# Fitting an antibody to a DUF4258 protein

How do you grip a surface where greasy side chains lie right beside charged ones? Hydrocarbon favors close packing away from water, while a buried charge needs a partner to replace the water it loses. That is the problem posed by our target, a DUF4258 domain-containing protein from Hyphomicrobiales.

Here is the target: MLKPVVYTDHANTVLLDRGLNPASVERVLREPQWIEPDRIDPAVVRYFGAVPERDGRYLRVAAVETPVNFRIASVFLDRRARPK

And here is the starting antibody Fv: VH: QVQLLQSGAELVRPGSSVKISCKASGYTSYVQFFHWVKQRPGQGLEWIGQIFLNSGKAHYNGNFRDKATLTADKSSSTAYMHLSSLTSEDSAVYFCARLDPPLGAFLYWGQGTLVTVSA VL: DIQMTQSPASLSVSVGETVTITCRASENIEDLLIWYQQKQGKSPQLLVYAASKLADGVPSRFSGSGSGTQYSLKINSLQSEDFGSYYCQHNHGGQHTFGAGTKLEIK

The two are predicted to dock like this:
């Protein structure tokens, strides 16, 4: 059973501005390549995965996992966020 | 409470292989990575690799690419590590560990599995 | 890959003394620096995460500091139970590299 993904108004605005498909965001959340804690909010985790439609850039999805959903805090295409 | 229970000690001959397991319980996160760490007697910790439980996709330390193969069984929340072509350098304690996502650190460790490679 | 240089390799100190162990990364690891303690024959235990935050149950005599490429673990007023090995680690960029370790021997 897949947890639903809930977007804030801010996150939706970023998706539109960057031309990002919600399906790509959800793929990264459900099958991340790696994760890191958020530096500011201890409840937030950063999920990373490649986005093939963007020349293999990494998508950074900041989200809170609750018992019932993922709440998206921010989304960012990070040209420097790759496995080293 | 989170627990990682590893399979028991192994005594094996050079040239053989071994498969050890790590069973997780008590996790509440949907996103689950198992990590493996090697420690030779009197030596430091060395990261071997990680496996994502849901997809079975693994990523390895290059030093272990030809030595270790990681697999996972999602239904039992169990990770496995297969070590091949064993030599005396493979004699070590092998730990499994789970990263706590908000901490970004290996908070949960198994008890370790001793592998002894002896003629 | 990001290299981790931990020093010193070993220390012999008395109970009550203050100890500093250092860890240097070959590039910025964005405070994704972790410290572990390992007692002989046991699994590692988390001490510090995010460079400076103490894990639950860790005594306040332990503190972590640093940023960028330079990090330290400080142990004030050493206790006999602090004997063991200490490891730094980074988890930046999907890498999971440990420092070589510091063996702390108490006289």
């Amino acid at each position: 059973m897949l947890k639903p993904v809930v977007y804030t108004d801010h996150a939706n605005t970023v998706l539109l501005d960057r031309g990002l498909n919600p399906a790509s965001v959800e793929r990264v959340l459900r099958e991340p390549q790696w994760i890191e804690p958020d530096r500011i909010d201890p409840a937030v985790v950063r999920y990373f995965g490649a986005v093939p439609e963007r020349d293999g850039r990494y998508l950074r999805v900041a989200a809170v996992e609750t018992p019932v959903n993922f709440r998206i805090a921010s989304v960012f295409l990070d040209r420097r966020a790759r496995p080293k | 409470q989170v627990q990682l229970l590893q399979s028991g000690a192994e005594l094996v001959r050079p040239g053989s292989s071994v498969k050890i397991s790590c069973k997780a319980s008590g996790y509440t996160s949907y996103v689950q990575f198992f990590h493996w760490v090697k420690q030779r007697p009197g030596q430091g910790l060395e990261w071997i690799g990680q496996i994502f439980l849901n997809s079975g996709k693994a990523h390895y330390n290059g030093n272990f690419r030809d030595k270790a193969t990681l697999t996972a069984d999602k239904s039992s929340s169990t990770a496995y590590m297969h070590l091949s072509s064993l030599t005396s350098e493979d004699s070590a304690v092998y730990f499994c560990a789970r990263l706590d996502p908000p901490l970004g650190a290996f908070l949960y460790w198994g008890q370790g599995t001793l592998v002894t490679v002896s003629a | 890959d990001i290299q981790m240089t931990q020093s010193p390799a070993s220390l012999s100190v008395s109970v009550g003394e203050t100890v500093t162990i250092t860890c240097r990364a070959s590039e910025n690891i964005e405070d994704l620096l972790i410290w572990y303690q390992q007692k002989q024959g046991k699994s590692p235990q988390l001490l510090v995460y995010a460079a400076s935050k103490l894990a639950d149950g860790v005594p306040s005599r332990f503190s972590g500091s640093g940023s960028g490429t330079q990090y330290s673990l400080k142990i004030n007023s050493l206790q006999s139970e602090d004997f063991g090995s200490y490891y730094c680690q980074h988890n930046h960029g999907g890498q999971h590299t440990f420092g070589a370790g510091t063996k702390l021997e108490i006289k």

Every structure and outcome here is a computed prediction, untested by experiment. Numbering runs sequentially along each chain, and binder residues are labeled heavy or light. At each step, a script mutates the running best and we compare the two.

## The central strand and target R39

We begin with heavy G104L and light H92L. The glycine grazes target P37, and the histidine hydrogen-bonds to target E36. The result is a large predicted loss, with no reliable binding mode. Crowding or the removal of a polar partner could be responsible.

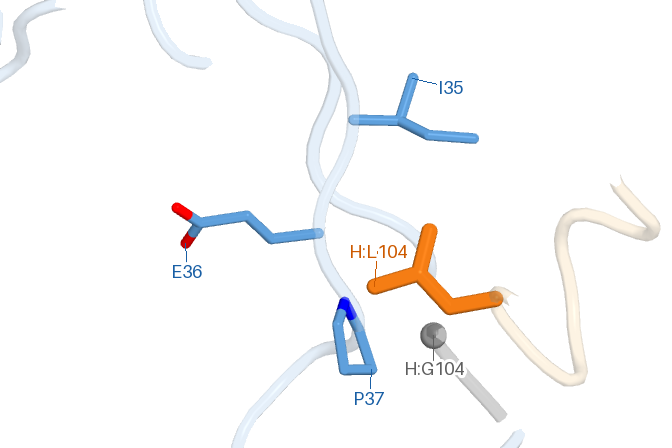
Heavy G104L near target I35, E36 and P37, with the old side chain in gray, the new one in orange and target residues in blue. Dashes in these pictures mark polar contacts in a single prediction; the text counts only contacts that most of the models share.

Next come heavy N54R and light E30D/D31N. Heavy N54 has no lasting contact, light E30 rests against target R39, and light D31 forms a salt bridge with it. This is predicted to be damaging. Light D30 takes over the bridge, while light N31 and heavy R54 hold nothing. Light I2 and G93 pick up target K84, but these rearrangements apparently fail to compensate.

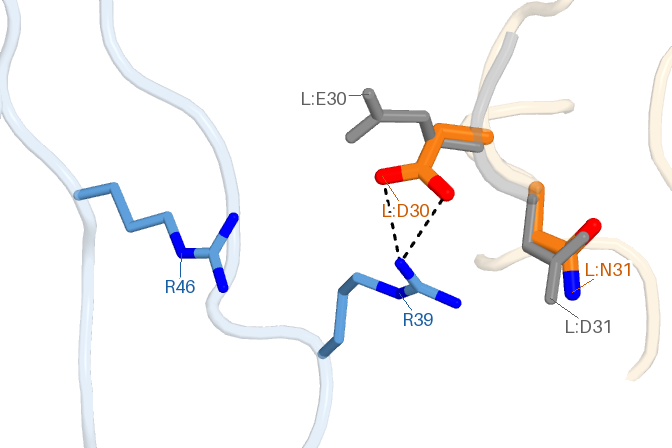
Light E30D/D31N beside target R39 and R46.

Now take heavy G104N with light L32F. The glycine skims target P37, and the leucine lies against target E36 and P37. We get a large predicted loss and no trustworthy placement. Both mutations add bulk near the same proline, where room may be limited.

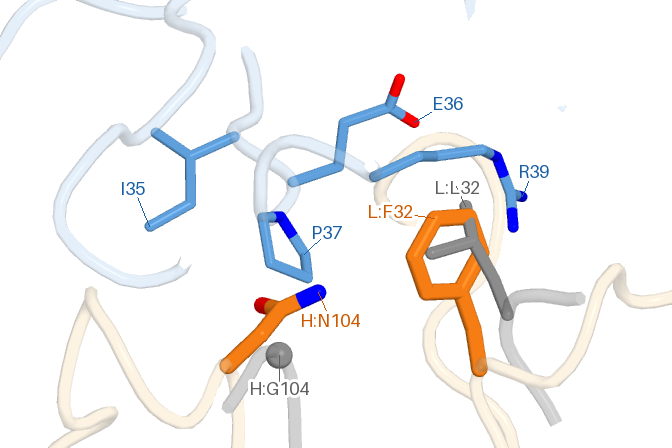
Light L32F and heavy G104N with target I35, E36, P37 and R39.

What if light L32F comes with heavy F33L instead? Besides the leucine on target E36 and P37, this replaces a ring lying on target P32 and Q33. The pair is predicted to be severely damaging, leaving the complex unresolved. Suspicion falls on light L32F, though it is never tested alone.

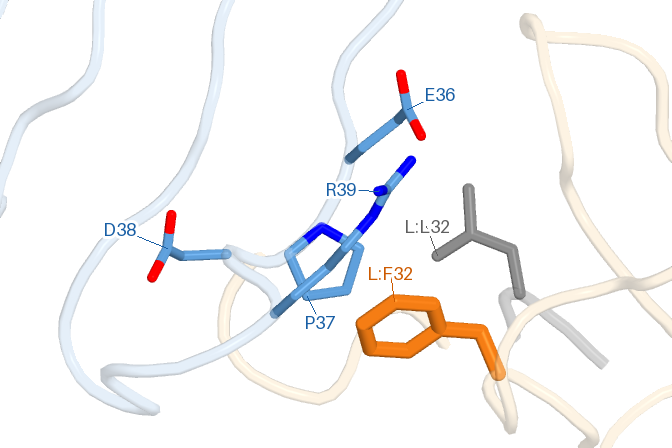
Light L32F alongside target E36, P37, D38 and R39.

Then we have heavy F33L/P102D and light G94Y. Heavy F33 covers target P32 and Q33, the proline meets target V45, and the glycine brushes target W34 and E36. A large predicted loss follows, without a dependable structure. Placing a carboxylate against valine is one plausible cost.

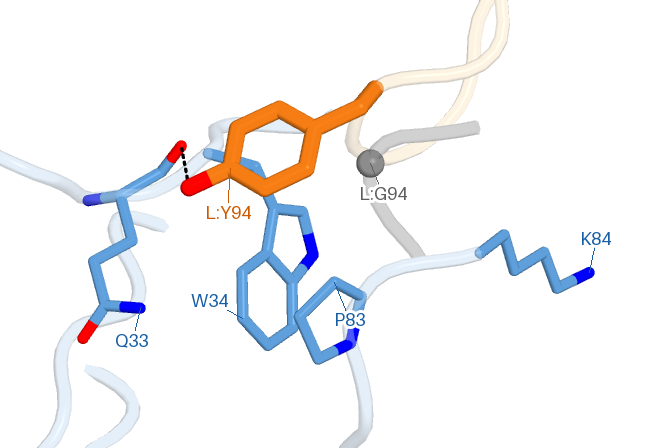
Light G94Y with target Q33, W34, P83 and K84.

## The heavy loops and their neighbors

Heavy T28V/N54R and light D31N replace a threonine skimming target K3 and E65, an unengaged asparagine, and the aspartate paired with target R39. The outcome is a predicted loss. None of the new residues makes a stable contact, although light G93 gains a backbone hydrogen bond to target K84. The missing salt bridge may matter, but heavy N54R accompanies light D31N both times.

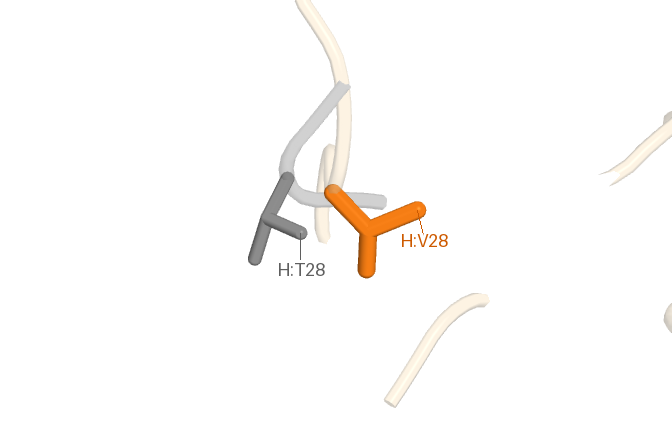
Heavy T28V, with no target residue close enough to draw.

Consider heavy F33Y/L99N/L103F. The original residues sit, respectively, on target P32 and Q33, on target I35, and at the fringe of target P37. This step is predicted to be very damaging, and the binder finds no convincing position. Asparagine is probably a poor partner for isoleucine's hydrocarbon.

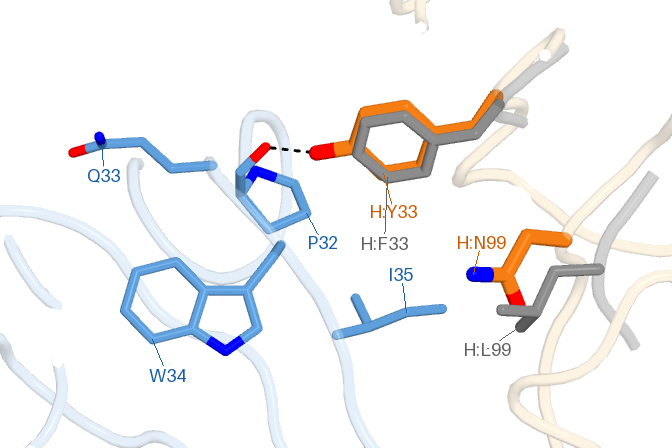
Heavy F33Y/L99N facing target P32, Q33, W34 and I35.

In heavy Y30W/P101R, we replace a tyrosine that packs against target L2 and F70 and bonds through its backbone to target E65, plus a proline on target I35 and V45. The predicted loss is large, with the docking uncertain. A bigger ring may fit badly, and arginine brings charge to a greasy patch.

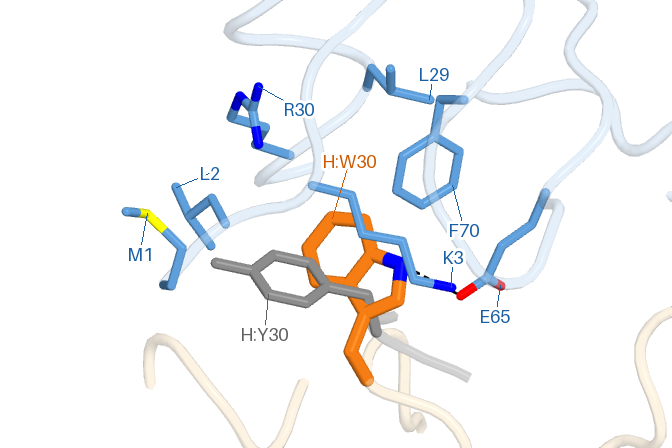
Heavy Y30W among target M1, L2, K3, L29, R30, E65 and F70.

On to heavy F52M/N54D/G104R. The phenylalanine spans target R30, E31 and P32, the asparagine is free, and the glycine just reaches target P37. Here the change is predicted to be severely damaging, with no credible complex. Losing a flat packing surface could hurt, as could another side chain at heavy 104.

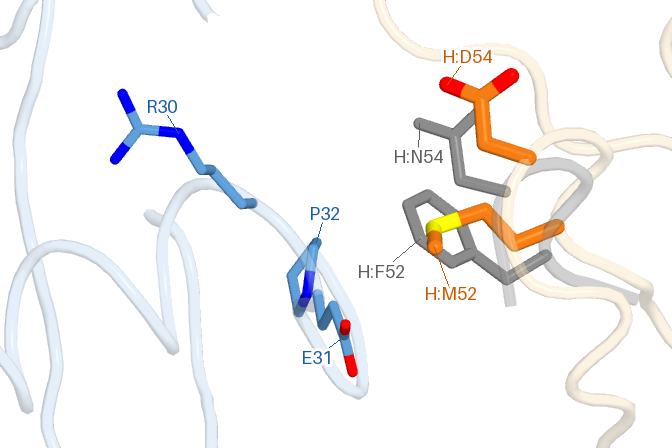
Heavy F52M/N54D laid onto the earlier design's pose, near target R30, E31 and P32.

Heavy L99F and light L32A enlarge the leucine on target I35 and shrink the one on target E36 and P37. Together they give a large predicted loss and no settled arrangement. Both positions stay nonpolar, so shape is the likely issue.

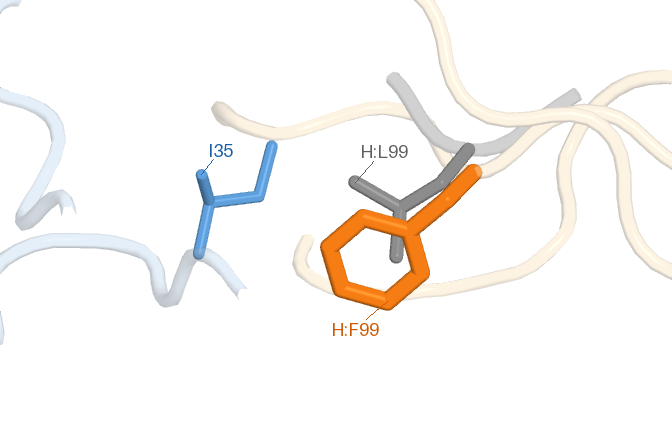
Heavy L99F next to target I35.

Heavy V31K comes with light E30D. The valine nestles against target P32 and Y47, and the glutamate leans on target R39. We see a large predicted loss, with no reliable fit. Light E30D appeared earlier in a variant that still docked, which points tentatively to the lysine's charge and length.

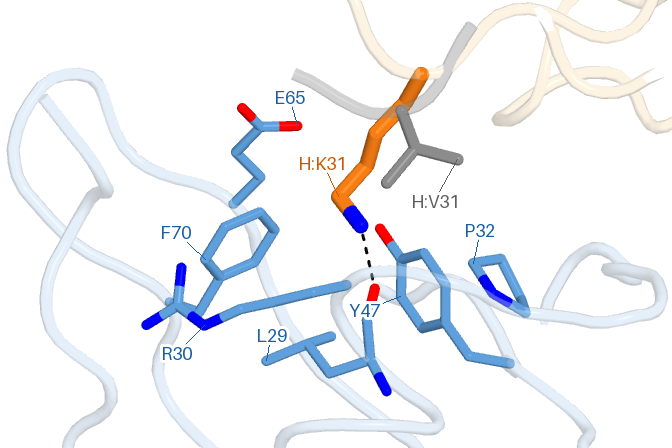
Heavy V31K amid target L29, R30, P32, Y47, E65 and F70.

## Heavy CDR3, heavy CDR1 and light CDR3

Now heavy P102L and light H92Y replace the proline on target V45 and the histidine bonded to target E36. This is predicted to be advantageous, and both mutations enter the running best. The leucine reaches target A43 as well as V45, while the tyrosine only brushes target E36. Broader nonpolar packing may outweigh the lost hydrogen bond, though we cannot divide the credit.

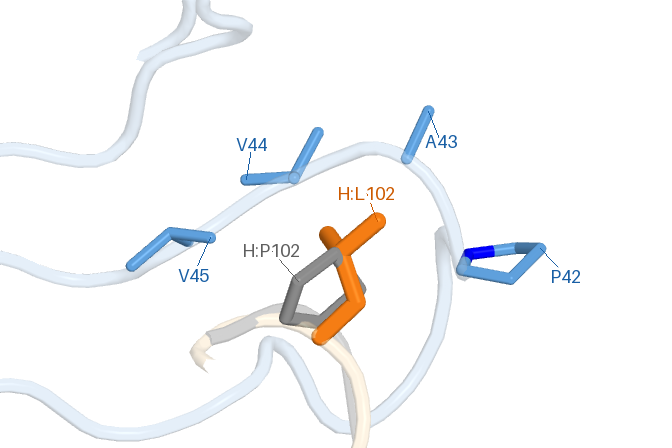
Heavy P102L beside target P42, A43, V44 and V45.

On that background, try heavy Y30R and light G94I. The tyrosine now lies on target R30 and F70, keeping its backbone bond to target E65; the glycine grazes target W34 and E36. The step brings a predicted loss. The isoleucine packs against target W34, but the arginine scarcely reaches target E65. Giving up the ring's packing probably costs more than is recovered.

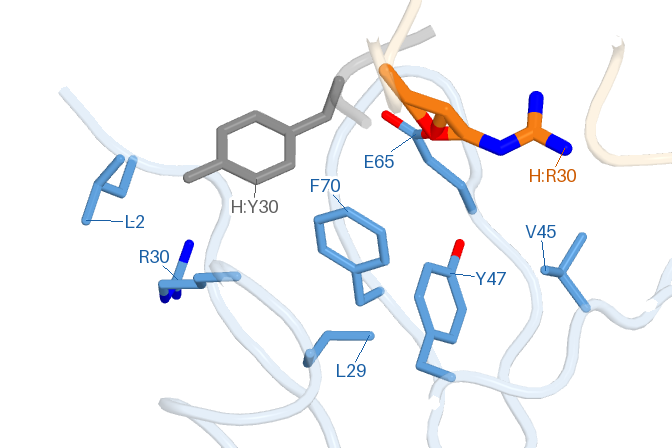
Heavy Y30R with target L2, L29, R30, V45, Y47, E65 and F70.

With heavy V31M/F33Y, we change a valine now on target I35 and Y47 and a phenylalanine on target P32 and I35. They are predicted to be damaging. The tyrosine keeps target P32 and hydrogen-bonds to the backbone there and at target Q33, but the methionine finds no steady partner. Heavy Y30 also loses target R30, and heavy S55 loses target E31. The new bonds seemingly cannot repay the lost packing.

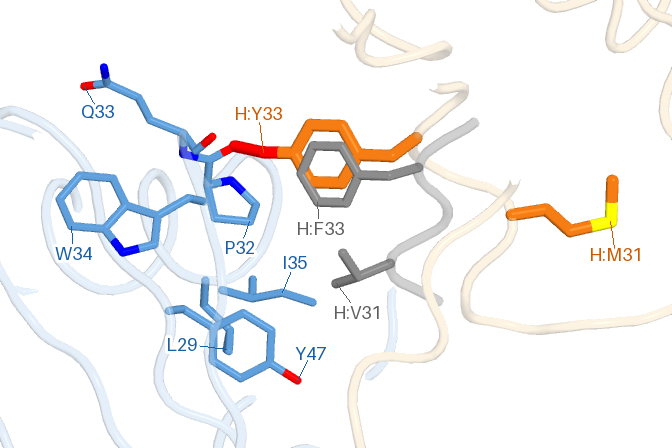
Heavy V31M/F33Y near target L29, P32, Q33, W34, I35 and Y47.

Take heavy F33S/L103R with light G93M. The phenylalanine covers target P32 and I35, the leucine skims target P37, and the glycine's backbone bonds to target E36. This is a predicted gain, and all three are kept. The serine has no lasting contact and the arginine stays peripheral, but the methionine packs against target W34 and R80. Heavy Y30 gains target K3 and L29, while heavy V31 loses target Y47 and heavy S55 loses target E31. Perhaps methionine adds useful surface while serine lets its loop resettle.

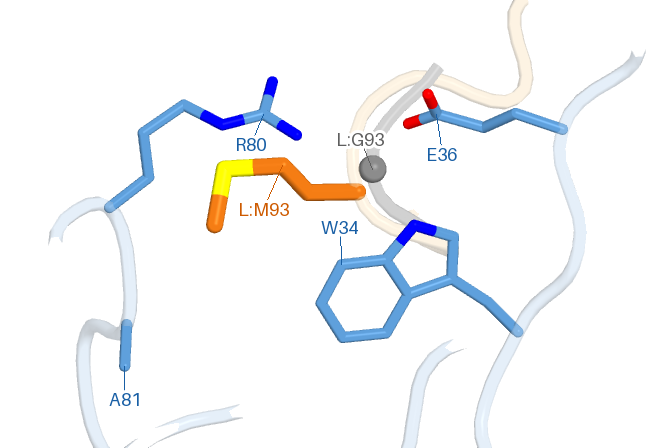
Light G93M with target W34, E36, R80 and A81.

## The whole interface

That design is the overall best. It carries heavy F33S/P102L/L103R and light H92Y/G93M, a large predicted gain over the start with a confidently modelled interface.

Its sequence is: VH: QVQLLQSGAELVRPGSSVKISCKASGYTSYVQSFHWVKQRPGQGLEWIGQIFLNSGKAHYNGNFRDKATLTADKSSSTAYMHLSSLTSEDSAVYFCARLDPLRGAFLYWGQGTLVTVSA VL: DIQMTQSPASLSVSVGETVTITCRASENIEDLLIWYQQKQGKSPQLLVYAASKLADGVPSRFSGSGSGTQYSLKINSLQSEDFGSYYCQHNYMGQHTFGAGTKLEIK

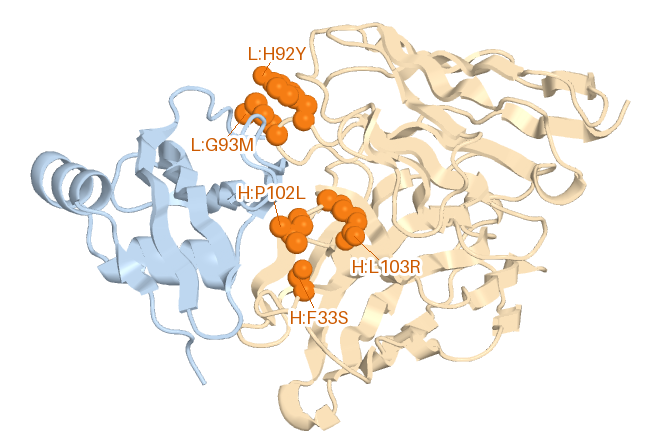
The whole final complex, with the target in pale blue, the binder in pale orange and side chains that differ from the start as orange spheres.

So what does this target want? Since every step combines mutations, single-position preferences remain inferences. The predictions favor nonpolar cover for target I35, A43 and V45, supplied by heavy L99, P101 and L102. They favor tyrosine at heavy 30 against target L2, K3, L29, R30 and F70, with a compact heavy V31 and an aromatic heavy F52 on target P32. Heavy 33 can be small.

On the light chain, they favor leucine at 32 against target E36 and P37, methionine at 93 on target W34 and R80, and tyrosine at 92, which in the final model hydrogen-bonds to target R80. That model also has heavy Q50 bonding to the backbone of target Q33, heavy S55 to target E31, and the backbone of light E30 to target R39.

The predictions argue against charge at heavy 30, 31, 101 or 102, resizing light L32, replacing heavy L99 or G104, and pairing light D31N with heavy N54R. Overall, they favor extending well-fitted packing, even at the price of an existing hydrogen bond.